Interviewer: The target is the archaeal nascent polypeptide-associated complex protein: MFPGINPRKMQQMMRQMGVQQVEIDAQEVIIRTADKDLIVLNPSVIKVNMMGQETLQITGHMTERARVEKVDISSEDVETVKEQTGASTEMARKALEETKGDLAEAILALKKE

The starting minibinder is: SRVIEMLKYVSNLMLNFAKRNPGMIKDLIEFAKRFLELLRKKGFASPEIEKMWKKTIKELEEMLAAQ

Predicted structure:
């Protein structure tokens, strides 16, 4: 074992060379791709800047999650669902969200309840 | 160790930066050589660290020669 090297002394030397390291106390990292989210819970995140290049070193267990599509729901559609089913605004909006903005499916879903 | 892992990370940053920025390869070689000299001066240049850093410098020099 080579004496005299510890993480603190190495970090000091890195700073002398212009390598800046900052630990980010993150609860999660989310990387959003075209079709899914990559999630790291309780990650170790270090921001490293070297010669003008800023990078993130992320360590932890990565899982994948299907991304929930955002659906634009108009107030007119919500009112239509309410008129057709008698549901509250919240219930009508939730049904439209669950059916991805499909008005007919939202109405049918609420009537079957 | 954490020290070895961080030095590997910095080595990979230099090599990846050189690939994306061929005009910077000479500057990266100078940086890597100064880094090694500082490691030696501070007494941090174990045989493992010496070997790793010399390999990085050699790879950068080979990239420069291939331009």
């Amino acid at each position: 074992m080579f004496p005299g090297i510890n993480p603190r002394k190495m970090q000091q030397m890195m700073r002398q060379m212009g390598v800046q390291q900052v630990e980010i106390d993150a609860q999660e990292v989310i990387i959003r791709t075209a079709d899914k989210d990559l999630i790291v819970l309780n990650p170790s995140v270090i921001k490293v800047n070297m010669m003008g290049q800023e990078t993130l070193q992320i360590t932890g267990h990565m899982t994948e999650r299907a991304r929930v599509e955002k659906v634009d729901i108009s107030s007119e559609d919500v009112e239509t669902v309410k008129e057709q089913t008698g549901a509250s605004t919240e219930m009508a909006r939730k049904a439209l969200e669950e059916t991805k903005g499909d008005l007919a499916e939202a109405i049918l879903a609420l009537k079957k309840e | 160790s954490r020290v070895i892992e961080m030095l590997k990370y910095v080595s990979n940053l230099m090599l990846n930066f050189a690939k994306r920025n061929p005009g910077m390869i000479k500057d990266l070689i100078e940086f890597a050589k100064r880094f090694l000299e500082l490691l030696r001066k501070k007494g941090f240049a174990s045989p493992e660290i010496e070997k790793m850093w010399k390999k990085t410098i050699k790879e950068l020099e080979e990239m420069l020669a291939a331009q």

Designer: All structures and effects discussed here are a model's predictions, plausible but never measured.

Interviewer: Does binding survive the binder edit Leu13Ala intact?

Designer: Yes, and it is predicted to improve greatly. In helix 1, leucine lies against the target's Met50 and Thr55, whereas alanine meets Val48. Binder Met6 trades packing against target Gln21 for Pro7, Met10 and Gln11, while binder Tyr9 loses target Val48 and a hydrogen bond to Thr55. The smaller side chain may let the helix settle better. This becomes the working design.

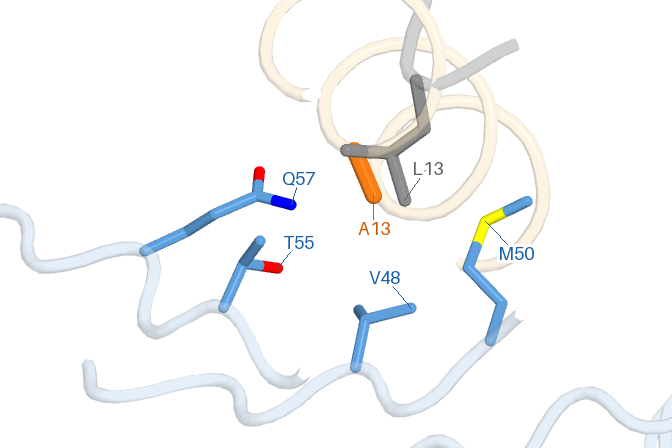
Leu13Ala, with the old side chain gray, the new one orange, and target Val48, Met50, Thr55 and Gln57 blue. Dashes in these pictures mark polar contacts in a single prediction; the text counts only contacts that most of the models share.

Interviewer: Would Arg34Tyr disrupt binding?

Designer: Yes, predicted binding suffers badly, so arginine stays. In helix 2, it only grazes target Met17, while tyrosine rests against it. That closer contact doesn't explain the loss.

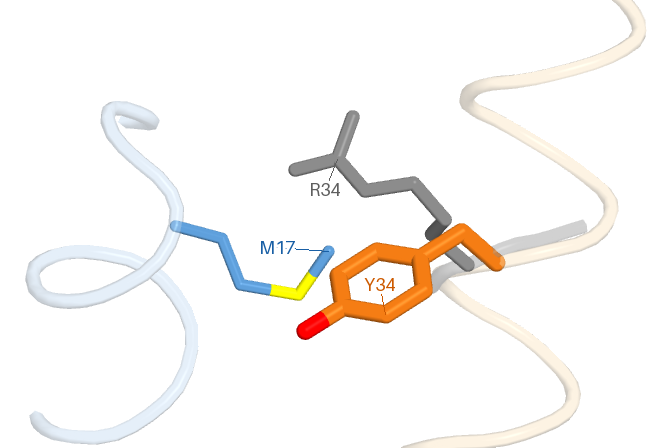
Arg34Tyr beside target Met17.

Interviewer: How would you characterise Phe35Tyr?

Designer: Severely impaired binding, in the model. Either ring on helix 2 touches target Met13 and Met17, but a backbone hydrogen bond between binder Met6 and target Gln21 disappears. The added hydroxyl is probably costly to bury among methionines.

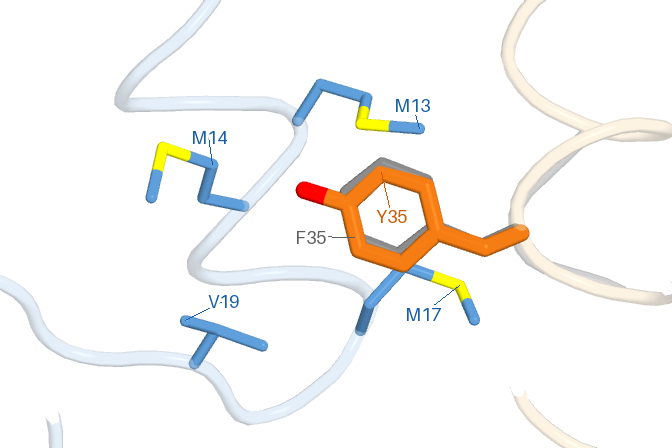
Phe35Tyr with target Met13, Met14, Met17 and Val19.

Interviewer: What is the impact of Met6Thr on binding strength?

Designer: Computed strength falls sharply. From helix 1, methionine reaches target Pro7, Met10, Gln11 and Met14, and has that bond to Gln21. Threonine keeps only Met14, and binder Arg2 and Val3 also lose target Pro7. A short, branched side chain seems unable to span this patch.

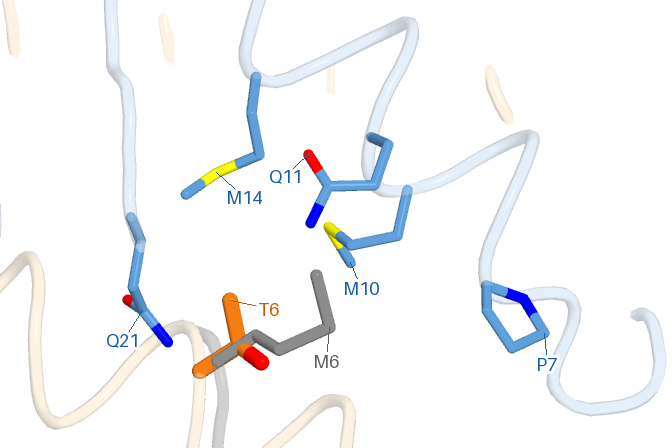
Met6Thr with target Pro7, Met10, Gln11, Met14 and Gln21.

Interviewer: Tighter or looser after Ile49Tyr?

Designer: Looser, by prediction. In helix 3, tyrosine leans on target Ile5, which isoleucine only brushes, and binder Met6 gains packing against target Gln21. These gains leave the decline unexplained.

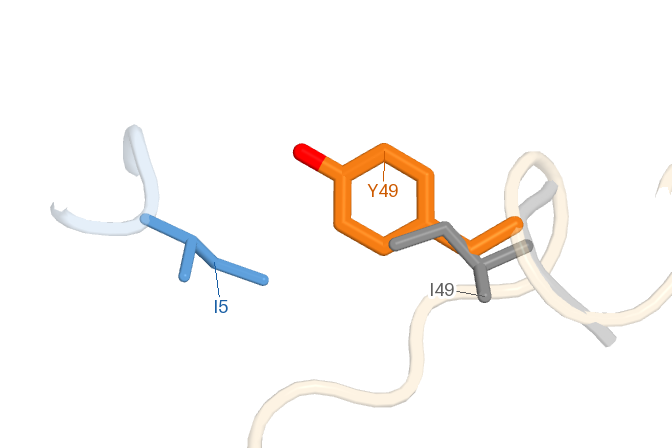
Ile49Tyr beside target Ile5.

Interviewer: Does binding come through Leu7Tyr intact?

Designer: No, it is expected to weaken greatly. This helix 1 leucine sits against target Met10, and with tyrosine the model cannot place the binder reliably. The large, polar-tipped ring may not fit there.

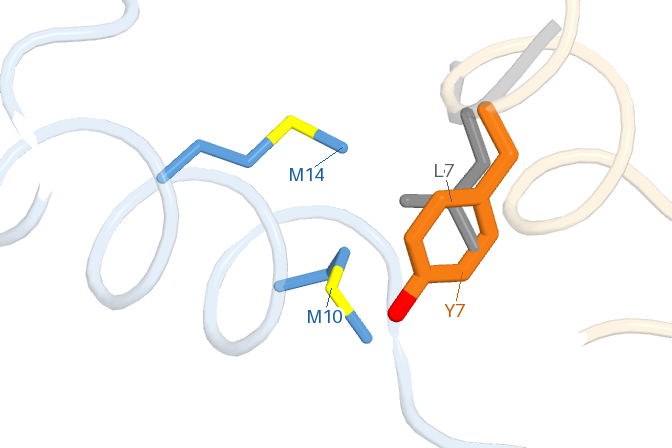
Leu7Tyr with target Met10 and Met14.

Interviewer: Would Leu7Val, at the same position, disrupt binding?

Designer: Yes, modelled binding is weaker. Valine still touches target Met10, and binder Met6 adds packing against target Gln21, but binder Phe31 loses target Met51. With both a larger and a smaller replacement faring worse, leucine's size and shape appear to matter.

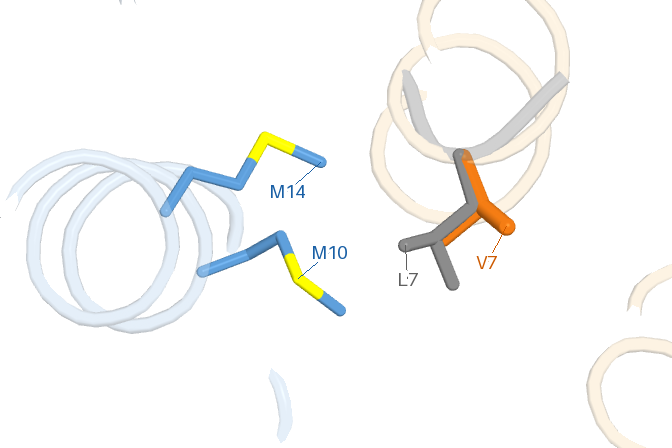
Leu7Val with target Met10 and Met14.

Interviewer: Characterise the outcome of Phe44Leu.

Designer: Essentially unchanged predicted binding. From this loop, either residue reaches target Ile5, Lys9, Met10 and Met13, which suggests that a nonpolar side chain can serve without a ring. The working design keeps phenylalanine.

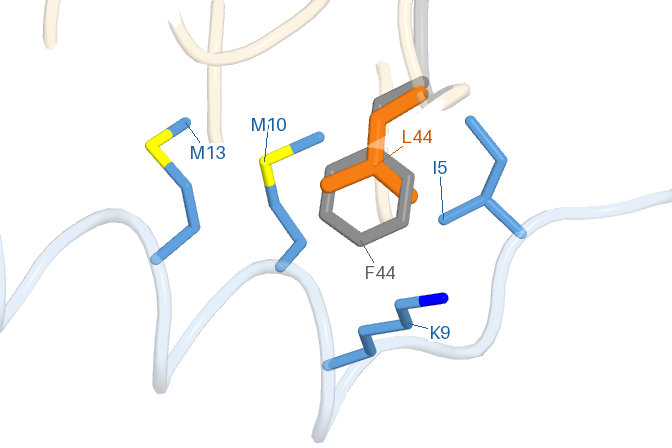
Phe44Leu with target Ile5, Lys9, Met10 and Met13.

Interviewer: What does Gly43Ile do to binding strength?

Designer: It drops steeply in the prediction. The loop glycine skims target Phe2 and Ile5. Isoleucine presses against target Ile5, Met10 and Met13, but binder Phe44 loses target Ile5 and Lys9, and binder Met6 loses its hydrogen bond to target Gln21. Isoleucine may crowd its neighbor or resist a turn that glycine makes easily.

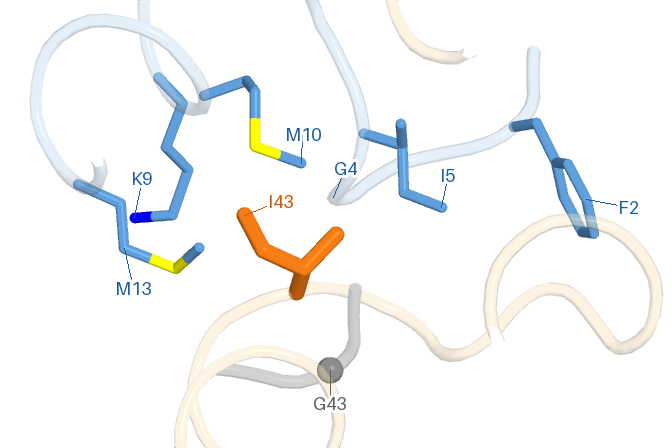
Gly43Ile with target Phe2, Ile5, Lys9, Met10 and Met13.

Interviewer: Is binding tighter or looser with Met6Phe?

Designer: Much looser, the model predicts. Methionine lies across target Pro7, Met10, Gln11 and Met14, while phenylalanine yields no dependable arrangement to compare. Together with threonine, this suggests the site favors a long, flexible side chain.

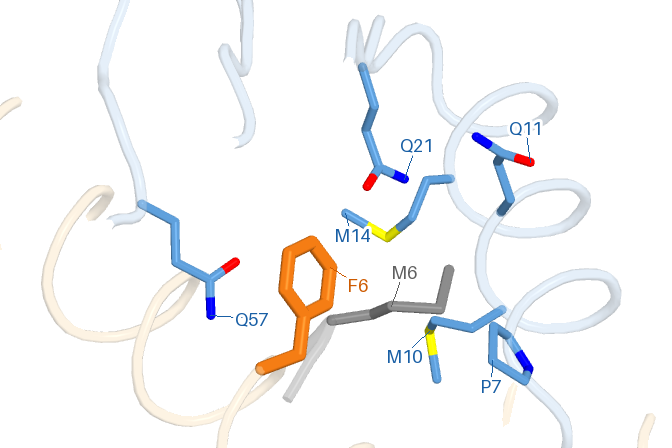
Met6Phe with target Pro7, Met10, Gln11 and Met14.

Interviewer: Does binding survive Phe31Met intact?

Designer: No, it is predicted to weaken. In helix 2, methionine keeps the ring's contacts with target Met17, Met50 and Met51 and adds Val19. Other contacts come and go: binder Leu28 gains target Met50, for instance, while binder Leu38 loses target Met17 and binder Met6 loses its hydrogen bond. The rigid ring may brace this region better.

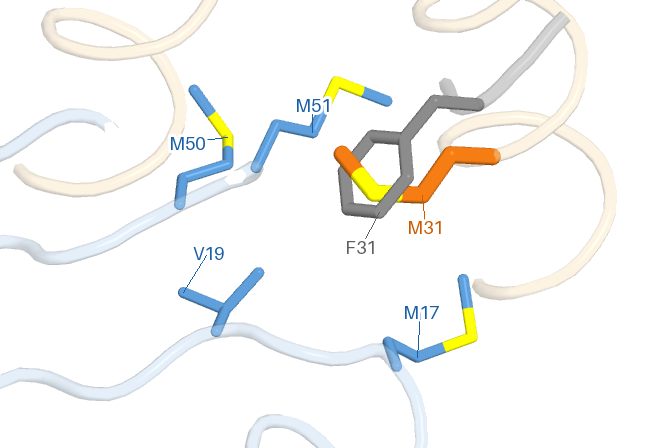
Phe31Met with target Met17, Val19, Met50 and Met51.

Interviewer: Would Leu38Arg disrupt binding to the target?

Designer: No, it enhances predicted binding. Leucine in helix 2 touches target Met13, Gln16 and Met17. Arginine keeps both methionines, and binder Lys42 now reaches target Met13 too. Arginine's carbon stem can plausibly cover them while its charged tip stays in water. The working design now carries Leu13Ala/Leu38Arg.

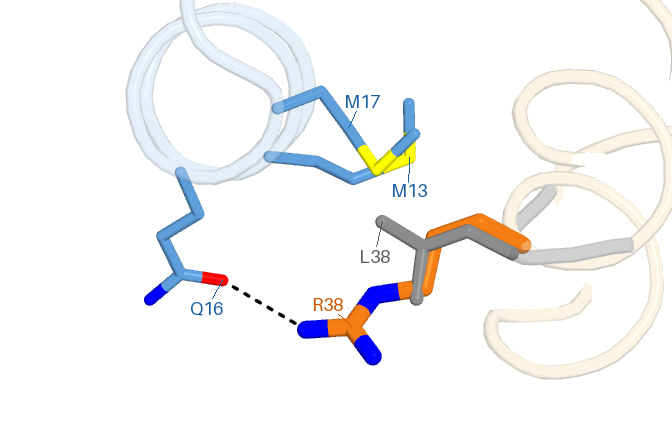
Leu38Arg with target Met13, Gln16 and Met17.

Interviewer: How would you describe binding after Leu39Lys?

Designer: Heavily impaired, as modelled. This helix 2 leucine nestles against target Met10 and Met13, and with lysine the binder's placement becomes uncertain. The charge would probably be buried here, unlike at position 38. Leucine stays.

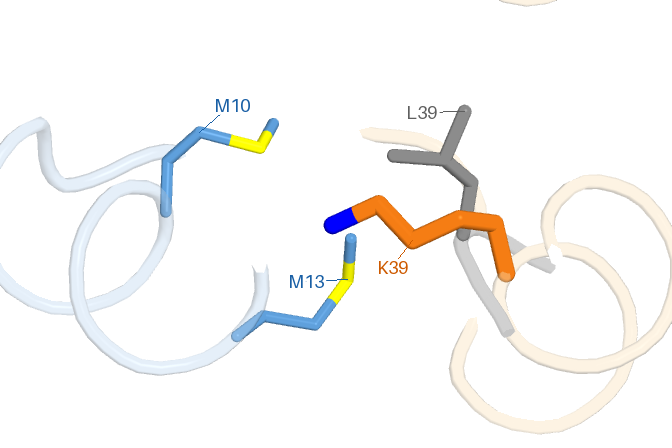
Leu39Lys, laid onto the earlier design's pose, with target Met10 and Met13.

Interviewer: Identify the impact of Phe17Ile on binding strength.

Designer: Predicted strength increases. In helix 1, phenylalanine meets only target Gln53, while isoleucine also reaches Met50 and Thr55. Binder Val10 gains target Met14, and binder Met24 gains target Gln53. The compact, branched side chain seems to sit more snugly on the target's strands, and this edit joins the working design.

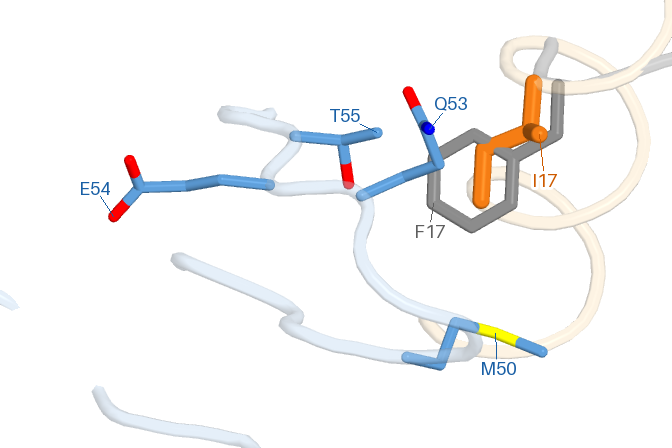
Phe17Ile with target Met50, Gln53, Glu54 and Thr55.

Interviewer: Tighter or looser after Val10Leu?

Designer: Neither, really, in the model. Both helix 1 residues contact target Met14 and Val19. Binder Met6 gains a backbone hydrogen bond to target Gln21 while binder Phe31 loses target Met51, perhaps an even trade. Valine remains.

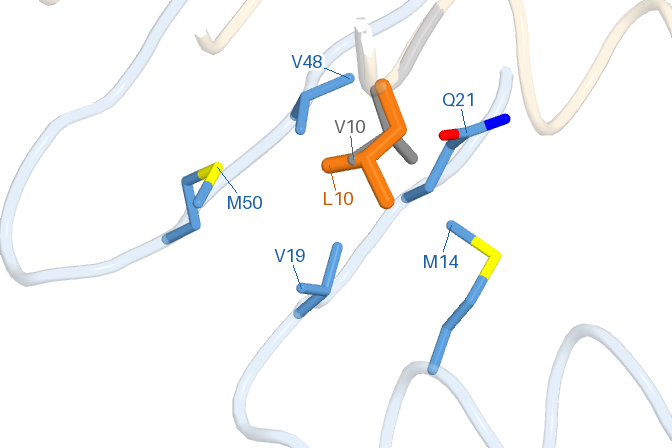
Val10Leu with target Met14, Val19, Gln21, Val48 and Met50.

Interviewer: Does binding stay intact with Asn21Met?

Designer: Yes, it is predicted to be about the same. The loop asparagine hardly reaches target Gln53, whereas methionine lies against it. Covering a polar side chain may offer little, and this step isn't carried forward.

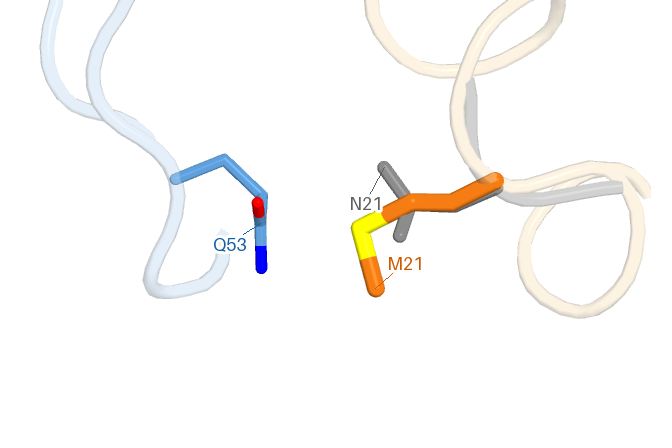
Asn21Met beside target Gln53.

Interviewer: Would Pro47Ile disturb binding?

Designer: No, computed binding looks undisturbed. Proline in helix 3 touches target Phe2, and isoleucine makes no lasting contact, so that interaction seems dispensable. The working design keeps proline.

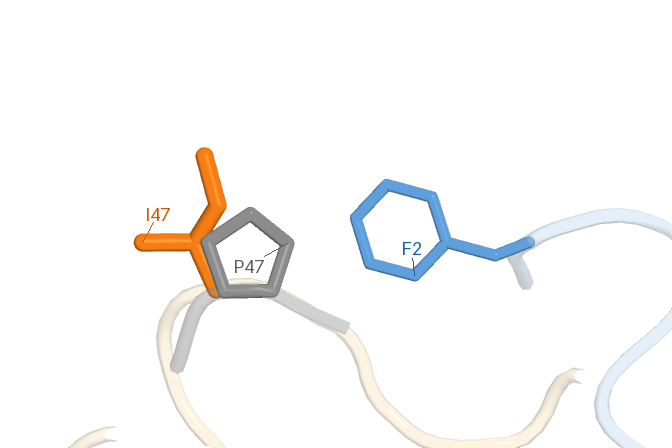
Pro47Ile with target Phe2.

Interviewer: Characterise the binding outcome of Ala45Leu.

Designer: Little change in expected binding. The loop alanine just brushes target Phe2, and leucine finds no consistent partner, so its extra bulk apparently goes unused. Alanine stays.

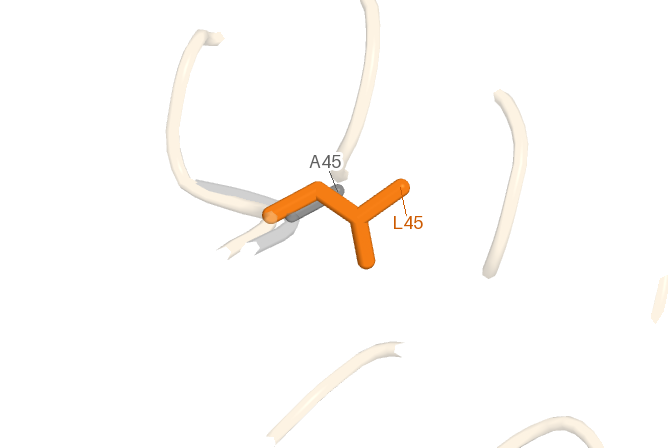
Ala45Leu, with no target residue close enough to be drawn.

Interviewer: Which design ranks best overall?

Designer: The one carrying Leu13Ala/Phe17Ile/Leu38Arg, predicted to bind far better than the start: SRVIEMLKYVSNAMLNIAKRNPGMIKDLIEFAKRFLERLRKKGFASPEIEKMWKKTIKELEEMLAAQ

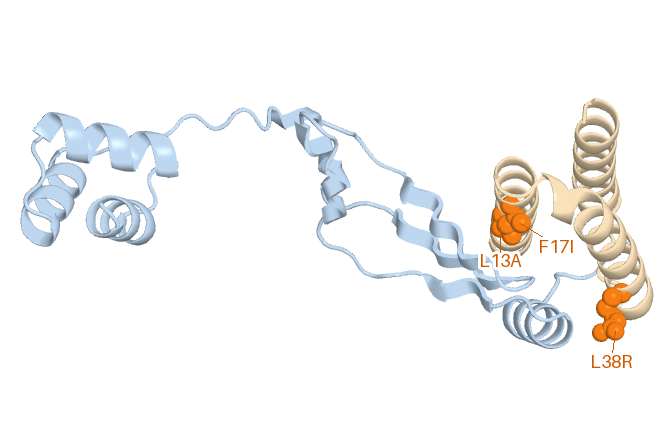
The whole final complex, with the target pale blue, the binder pale orange, and side chains that differ from the start as orange spheres.

Interviewer: What does this target want from a binder?

Designer: The predictions favor closely fitted, nonpolar cover for the target's helical Met10, Met13, Met14 and Met17, extending to Val48, Met50 and Met51. On the binder, that means flexible methionine at 6, leucine at 7 and 39, and phenylalanine at 31 and 35. Facing the target's strands, smaller side chains do better: alanine over leucine at 13, and isoleucine over phenylalanine at 17. Arginine suits 38, position 44 accepts phenylalanine or leucine, and position 10 takes valine or leucine.

They favor keeping Gly43, Arg34 and Ile49, and avoiding a hydroxyl at 35, lysine at 39, or a change of size and shape at 6 and 7. Nonpolar replacements at the peripheral positions 21, 45 and 47 bring no clear benefit. Added contact alone is a poor guide, since several edits touch more of the target yet weaken predicted binding.